Tuning a nanobody against the GTP-binding protein EngB

A tryptophan sits on one helix of this binding site, its broad ring close to a glutamate and a few small hydrophobic side chains. A neighbouring helix and two loops complete the surface. The target is the probable GTP-binding protein EngB from an unclassified gammaproteobacterium, and the binder is a 116-residue nanobody.

The target sequence: MTLSLDFRQAEFLTSAHTLAQLPVDKGREVAFAGRSNSGKSSVLNLITDHKGLARISRTPGRTRTMNSFALGEAVRLVDLPGYGYARVPKNLREYWDKTMNNYLSTRESLTGLVLITDIRRELCDSDRLLLEWCQAVDLPVHVLLNKADKMSRGASHGVLQKIKKGSKSREVSVQLFSVLKKTGIDELRNWITAHLLDRR

The starting nanobody: QVQLQESGGGLVQPGGSLRLSCAASGDVSSFKLMGWYRQSPGKQRELVATILESGSIFHVYSVKGRFTISRENAKNAWYLQMNSLKPEDTGVYYCHAVREGREQSWGQGTQVTVSS

In silico complex, binder last:
Amino acid sequence: MTLSLDFRQAEFLTSAHTLAQLPVDKGREVAFAGRSNSGKSSVLNLITDHKGLARISRTPGRTRTMNSFALGEAVRLVDLPGYGYARVPKNLREYWDKTMNNYLSTRESLTGLVLITDIRRELCDSDRLLLEWCQAVDLPVHVLLNKADKMSRGASHGVLQKIKKGSKSREVSVQLFSVLKKTGIDELRNWITAHLLDRR
Amino acid sequence: QVQLQESGGGLVQPGGSLRLSCAASGDVSSFKLMGWYRQSPGKQRELVATILESGSIFHVYSVKGRFTISRENAKNAWYLQMNSLKPEDTGVYYCHAVREGREQSWGQGTQVTVSS
């Protein structure tokens, strides 16, 4: 039997504001994180071939939940709240940071994280902090340099190599991606599949 | 398995101070992340503070400026200095560590009571 996932079968499972509201911490899950407006929801919709599966929100309160999507028995994708909102009150931003750090540090079924970035802005301070936390908890991270279609091939390759060299961790991988041109989908799906179905 | 043991809890008046210690049975130099959590009566366990292998520190907003996490690798220990204690800081405090391979360890907990 071939170990594979049909991403088109992704279905909404639950929405959680707190860790206690997440599905029972069993099985395996891969989380998606990124700065607001990095294209995280568009990436999720593209790889699952579902229009609107992951919601694109213009309202900060609408992106404050962790949304779980089932891909099979005890196998999940988790859409984490976006970060870096300019108009979010400080205490609400601090709540997010607490919740995110707690999730990364203690969630047993979490086996990998996809970090969506905008290639033109490279890694912001919040992205770098997130990578530091993931490395500290030995969580594999796959960095998507999204919107690669907005750069020349030489420029995008340069950014890719820069970020690869800047990461000394064997648990960080990086790829170019474009929702608009629909490039990089198979590499992303393969990475997610490996981390959801790879048994250790 | 690494075993963690808290000490330093107790009863204190509002505005007072306590210093919690977490002693580890294993080599703390192998720890990726060391932290403190607390559980108030009737509530879920929540993060208080974390220190990473790199030395990077995170404190939750409610304790920022009042609590300080620190570590002492030579003693296989890390600490939580708690100043300006408030009744809402009352709870059982747990130390937590993550090692390579995402292996987690938790202490047994120490009671902190801040009463007027």
């Amino acid at each position: 039997m071939t170990l594979s996932l049909d991403f088109r079968q992704a279905e909404f499972l639950t929405s959680a504001h707190t860790l206690a509201q997440l599905p029972v911490d069993k099985g395996r899950e891969v989380a998606f994180a990124g700065r607001s407006n990095s294209g995280k929801s568009s990436v999720l919709n593209l790889i699952t071939d579902h229009k609107g599966l992951a919601r694109i929100s213009r309202t900060p309160g609408r992106t404050r939940t962790m949304n779980s999507f089932a891909l099979g028995e005890a196998v999940r994708l988790v859409d984490l709240p976006g970060y870096g909102y300019a108009r979010v009150p400080k205490n609400l931003r601090e709540y997010w940071d607490k919740t995110m750090n707690n999730y990364l540090s203690t969630r047993e079924s979490l086996t990998g994280l996809v970090l969506i970035t905008d290639i033109r802005r490279e890694l912001c301070d919040s992205d770098r902090l997130l990578l530091e936390w993931c490395q500290a908890v030995d969580l594999p991270v796959h960095v998507l340099l999204n919107k690669a279609d907005k750069m020349s091939r030489g420029a995008s390759h340069g950014v890719l190599q820069k970020i690869k060299k800047g990461s000394k961790s064997r648990e960080v991988s990086v790829q170019l991606f474009s929702v608009l041109k629909k490039t990089g989908i198979d590499e992303l799906r393969n990475w997610i599949t490996a981390h959801l179905l790879d048994r250790r | 398995q690494v075993q963690l043991q808290e000490s330093g809890g107790g009863l204190v008046q509002p505005g007072g101070s306590l210093r919690l210690s977490c002693a580890a049975s294993g080599d703390v130099s192998s720890f990726k992340l060391m932290g403190w959590y607390r559980q108030s009566p009737g509530k879920q366990r929540e993060l208080v503070a974390t220190i990473l292998e790199s030395g990077s520190i995170f404190h939750v907003y409610s304790v920022k400026g009042r609590f300080t996490i620190s570590r002492e690798n030579a003693k296989n220990a890390w600490y939580l200095q708690m100043n300006s204690l408030k009744p809402e800081d009352t709870g059982v405090y747990y130390c937590h560590a993550v090692r390579e391979g995402r292996e987690q360890s938790w202490g047994q907990g120490t009671q902190v009571t801040v009463s007027s």

Every structure and every effect on binding here comes from computational prediction, with nothing measured. Residues are numbered sequentially along each chain, not by an antibody scheme. Each candidate is made from the incumbent, the best design so far, and compared with it.

The first candidate changes glycine 101 to serine in the nanobody's CDR3, where the backbone hydrogen-bonds to the target's Asp138. It ranks lower. The bond survives, so the contacts don't explain the result, though the loop may need glycine's flexibility.

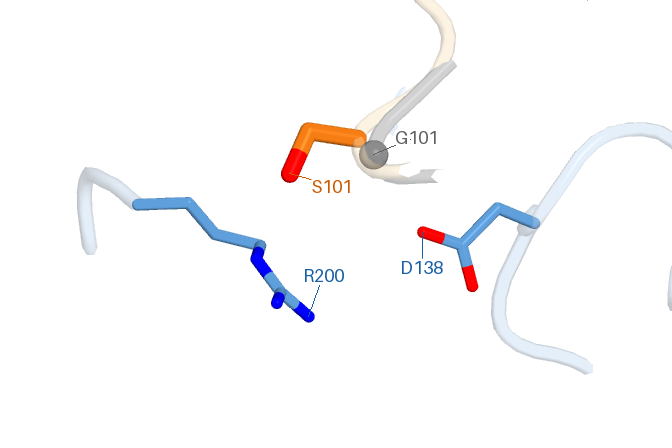
Glycine 101 to serine near the target's Asp138 and Arg200, with the old side chain in gray, the new one in orange and target residues in blue. These views use one predicted model apiece and draw its polar contacts as dashes; the description keeps to bonds found in a majority of the models.

Further along CDR3, glutamine 104 to phenylalanine replaces a residue that rests on the target's Thr106 and hydrogen-bonds to its backbone. This candidate is predicted to bind better and becomes the incumbent. The ring lies across the target's Ser105, Thr106, Arg107 and Glu108, and that broader coverage probably outweighs the lost bond.

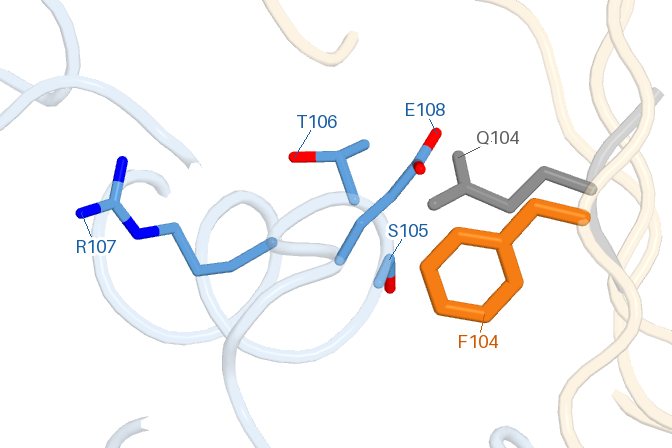
Glutamine 104 to phenylalanine beside the target's Ser105, Thr106, Arg107 and Glu108.

In CDR2, the next mutation is serine 56 to arginine. The serine hydrogen-bonds to the target's Glu132. The predicted effect is positive, and the arginine is carried forward. It forms a salt bridge with Glu132 and also reaches the target's Leu129, so either its charge or its greater reach could be helping.

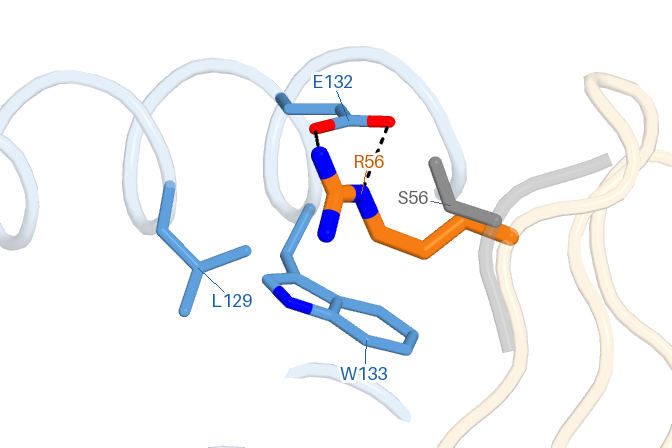
Serine 56 to arginine with the target's Leu129, Glu132 and Trp133.

Histidine 96 to threonine alters a CDR3 residue that leans on the target's Ser105 and hydrogen-bonds to its backbone. The candidate comes out far behind in the prediction. Threonine makes no lasting contact, the pose shifts, and the nanobody's Leu33 and Tyr37 lose contacts too. The histidine's bulk may help seat the whole binder.

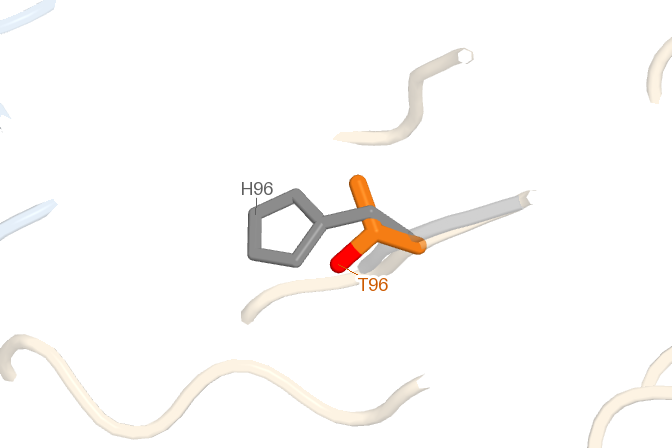
Histidine 96 to threonine, with the old binder laid onto the new pose and no target residue close enough to draw.

One candidate combines leucine 52 to alanine, arginine 56 to lysine and phenylalanine 58 to serine in CDR2 with phenylalanine 104 to leucine. On the target, Leu52 touches Glu132, Trp133 and Ala136, while Arg56 meets Leu129 and Glu132. Phe58 covers Asp97, Lys98, Asn101 and Trp133, and Phe104 covers Ser105, Thr106 and Glu108.

It underperforms badly in silico. Alanine and serine lose steady contact, lysine keeps only the salt bridge, and leucine misses Ser105. Lost packing is a likely cause, but no single mutation can be blamed.

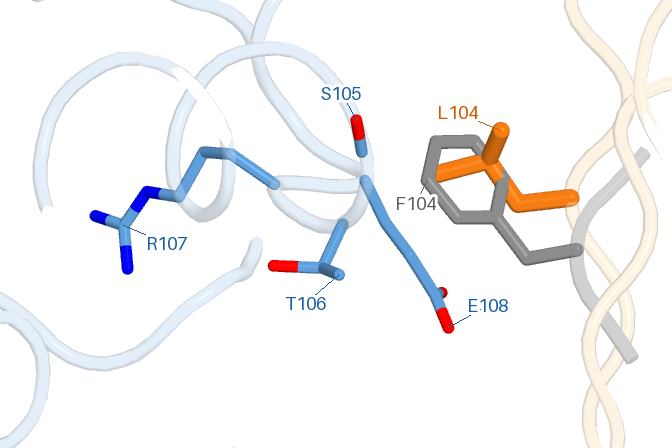
Phenylalanine 104 to leucine, one of this candidate's mutations, beside the target's Ser105 through Glu108.

Phenylalanine 104 to aspartate puts a charge where the ring meets the target's Ser105, Thr106 and Glu108. It ranks far lower, and the prediction cannot settle on a pose. Aspartate offers little packing surface and might be repelled by Glu108.

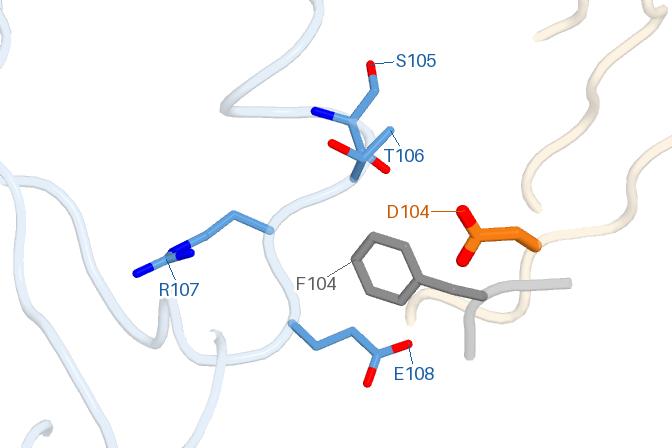
Phenylalanine 104 to aspartate near the target's Ser105 through Glu108.

Next comes arginine 102 to tryptophan in CDR3. The arginine hydrogen-bonds to the target backbone at Arg107, Leu110 and Val137, and lies against Asp138 and Leu139. The variant is predicted to bind much worse, with no reliable placement. Arginine's tip can donate hydrogen bonds in several directions, which a rigid indole with one donor presumably cannot reproduce.

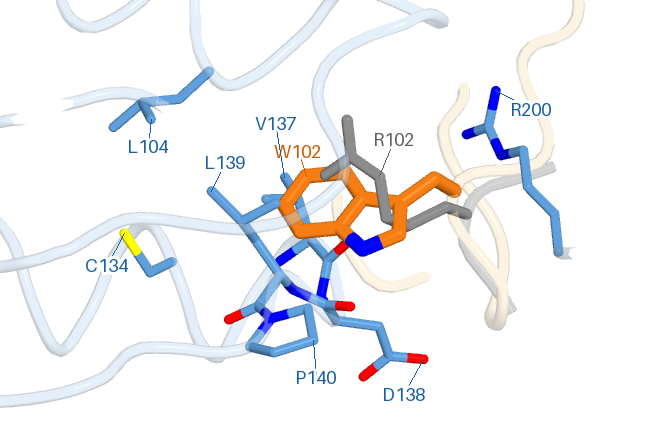
Arginine 102 to tryptophan, laid onto the earlier design's pose among target residues including Leu104, Val137, Asp138 and Leu139.

Another candidate takes leucine 33 to tyrosine in CDR1, threonine 50 to serine and leucine 52 to phenylalanine in CDR2, and glutamate 100 to glutamine in CDR3. The first three all touch the target's Trp133, with Leu33 also reaching Ser105 and Val137, and Leu52 reaching Glu132 and Ala136. Glu100 sits near the target's similarly charged Asp138.

The predicted effect is negative. Tyrosine gains a hydrogen bond to Ser105 and glutamine removes the like-charge pairing, but of the three Trp133 contacts only position 52's remains. Poorer fit around that ring may matter, although the mutations cannot be separated.

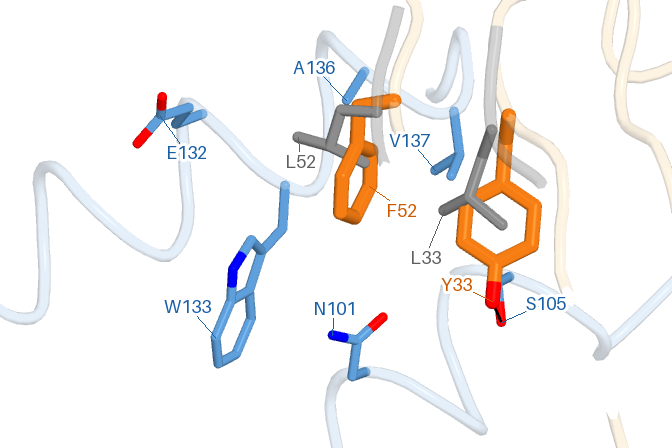
Leucine 33 to tyrosine and leucine 52 to phenylalanine, with target residues including Ser105, Trp133, Ala136 and Val137.

Phenylalanine 58 to tyrosine, arginine 99 to lysine, arginine 102 to lysine and phenylalanine 104 to isoleucine arrive together. Phe58 lies on the target's Asp97, Lys98, Asn101 and Trp133, and CDR3's Arg99 only grazes Asp138. Arg102 holds its backbone bonds, and Phe104 its patch around the target's Thr106. The candidate falls far behind in the prediction and has no dependable pose. Lysine at 102 keeps the charge without arginine's forked tip, making it one suspect among several.

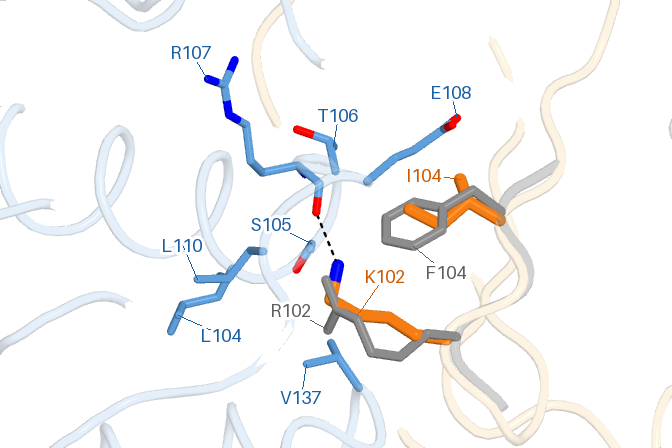
Arginine 102 to lysine and phenylalanine 104 to isoleucine, with the target's Leu104 through Glu108, Leu110 and Val137.

Phenylalanine 104 to leucine now appears alone, replacing the ring on the target's Ser105, Thr106 and Glu108. It ranks far lower. Leucine keeps the latter two contacts, while the nanobody's Leu47 and Phe58 lose touch with the target's Asn101. Hydrophobicity alone seems insufficient here, and a branched side chain may sit poorly where a flat one fits.

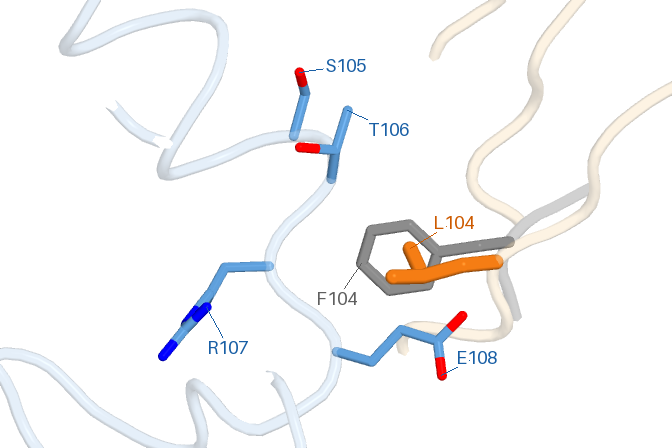
Phenylalanine 104 to leucine beside the target's Ser105 through Glu108.

The following candidate carries phenylalanine 31 to isoleucine in CDR1, leucine 52 to threonine, isoleucine 57 to lysine in CDR2, and glutamate 100 to arginine. Phe31 and Ile57 have no consistent target contact. Leu52 touches the target's Glu132, Trp133 and Ala136, and Glu100 is near Asp138.

It outperforms the incumbent in silico, and all four mutations are kept. Positions 31 and 57 still make no steady contact, threonine touches only Ala136, and arginine just brushes Asp138. The nanobody's His96 trades its hydrogen bond for packing on the target's Thr106. Relieving charge repulsion could contribute, but the earlier glutamine did that too in a losing combination, so the credit stays with the group.

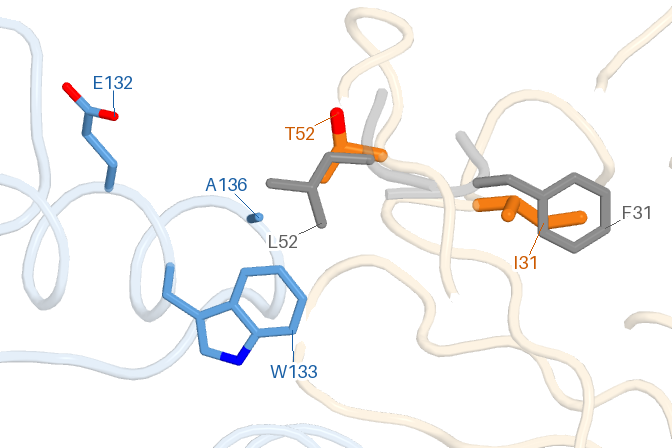
Leucine 52 to threonine and phenylalanine 31 to isoleucine, shown with the target's Glu132, Trp133 and Ala136.

Lysine 32 to leucine changes a CDR1 residue resting on the target's Ala136 and Asp138. The prediction is about level, so the incumbent stays. Leucine touches only Asp138, suggesting that neither the charge nor the Ala136 contact matters much.

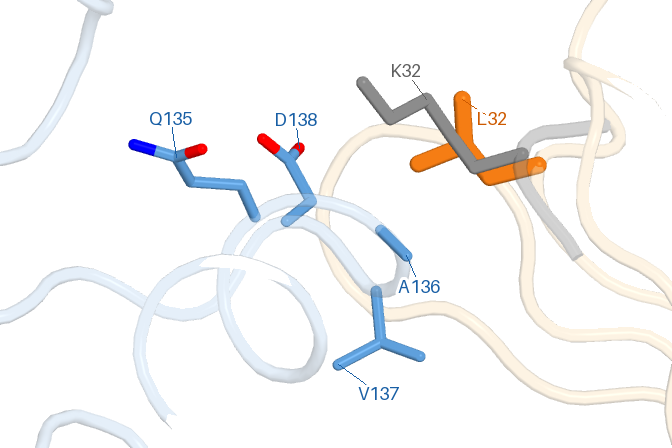
Lysine 32 to leucine beside the target's Gln135 through Asp138.

Phenylalanine 104 to serine removes a ring that now rests on the target's Arg107 and Glu108. The candidate ranks lower. Serine only skims Ser105 and Glu108, probably leaving the patch uncovered. The drop is milder than leucine's, albeit from a different incumbent, so size alone is unlikely to explain this position.

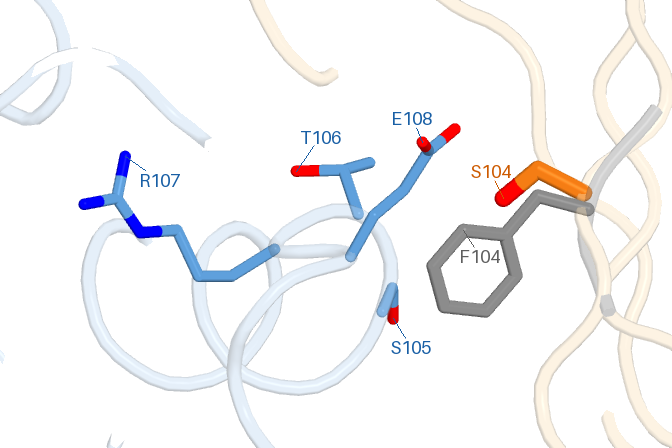
Phenylalanine 104 to serine near the target's Ser105 through Glu108.

Phenylalanine 58 to glutamine is joined by histidine 96 to methionine, arginine 102 to tryptophan and phenylalanine 104 to histidine. On the target, Phe58 touches Asp97, Lys98 and Asn101, His96 touches Thr106, and Phe104 touches Arg107 and Glu108. Arg102 bonds to the target backbone at Leu104, Arg107, Leu110 and Val137. Predicted binding is much worse, and no trustworthy pose emerges. Tryptophan at 102 was already very costly alone, so this says little about the other three.

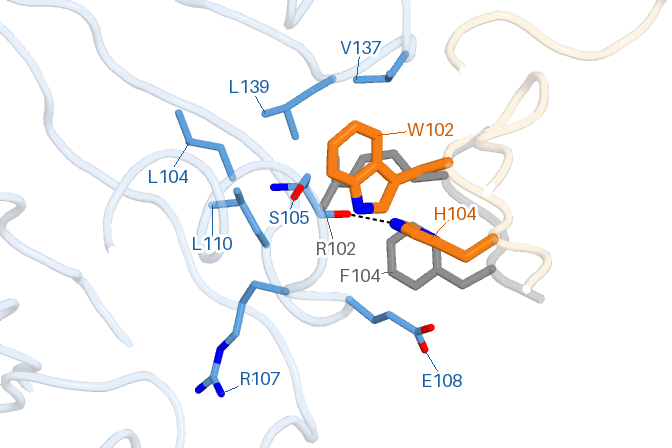
Arginine 102 to tryptophan and phenylalanine 104 to histidine, with target residues including Leu104, Arg107, Glu108, Leu110 and Val137.

Arginine 56 to leucine replaces the residue that forms a salt bridge with the target's Glu132. It ranks about the same, and the arginine stays. Leucine settles against Glu132 and Trp133, so packing can apparently substitute for the charge pair.

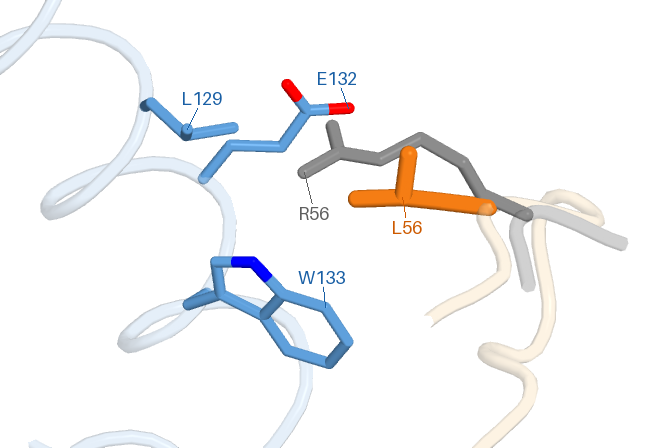
Arginine 56 to leucine with the target's Leu129, Glu132 and Trp133.

The best design overall therefore carries Ile31, Thr52, Arg56, Lys57, Arg100 and Phe104. It ranks far above the start, with a confidently predicted interface.

Its sequence: QVQLQESGGGLVQPGGSLRLSCAASGDVSSIKLMGWYRQSPGKQRELVATITESGRKFHVYSVKGRFTISRENAKNAWYLQMNSLKPEDTGVYYCHAVRRGREFSWGQGTQVTVSS

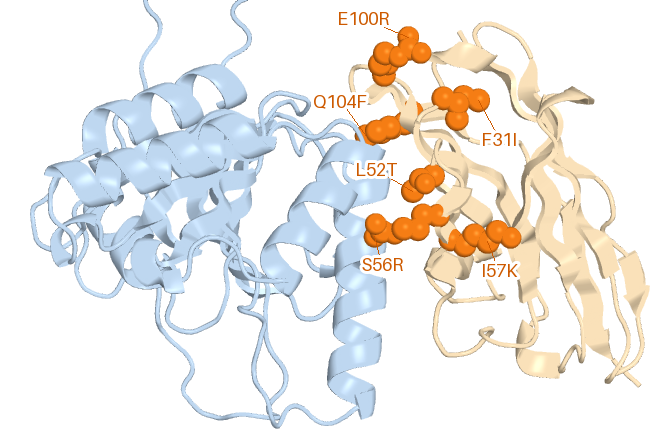
The whole final complex, with the target in pale blue, the nanobody in pale orange and side chains that differ from the start as orange spheres.

For this target, the predictions favor a binder anchored through CDR3: arginine at 102 to bond with the target backbone, phenylalanine at 104 against the target's Arg107 and Glu108, histidine at 96 by its Thr106, and glycine at 101. Near the target's Glu132, binder position 56 takes arginine or leucine about equally well, and position 32 tolerates lysine or leucine. The binder's Phe58 covers the target helix around Lys98 and looks worth keeping, though it is never changed alone. The target's Trp133, for all its size, is not among the best design's main contacts.

The predictions argue against tryptophan at binder position 102, threonine at 96, serine at 101, and leucine, aspartate or serine at 104.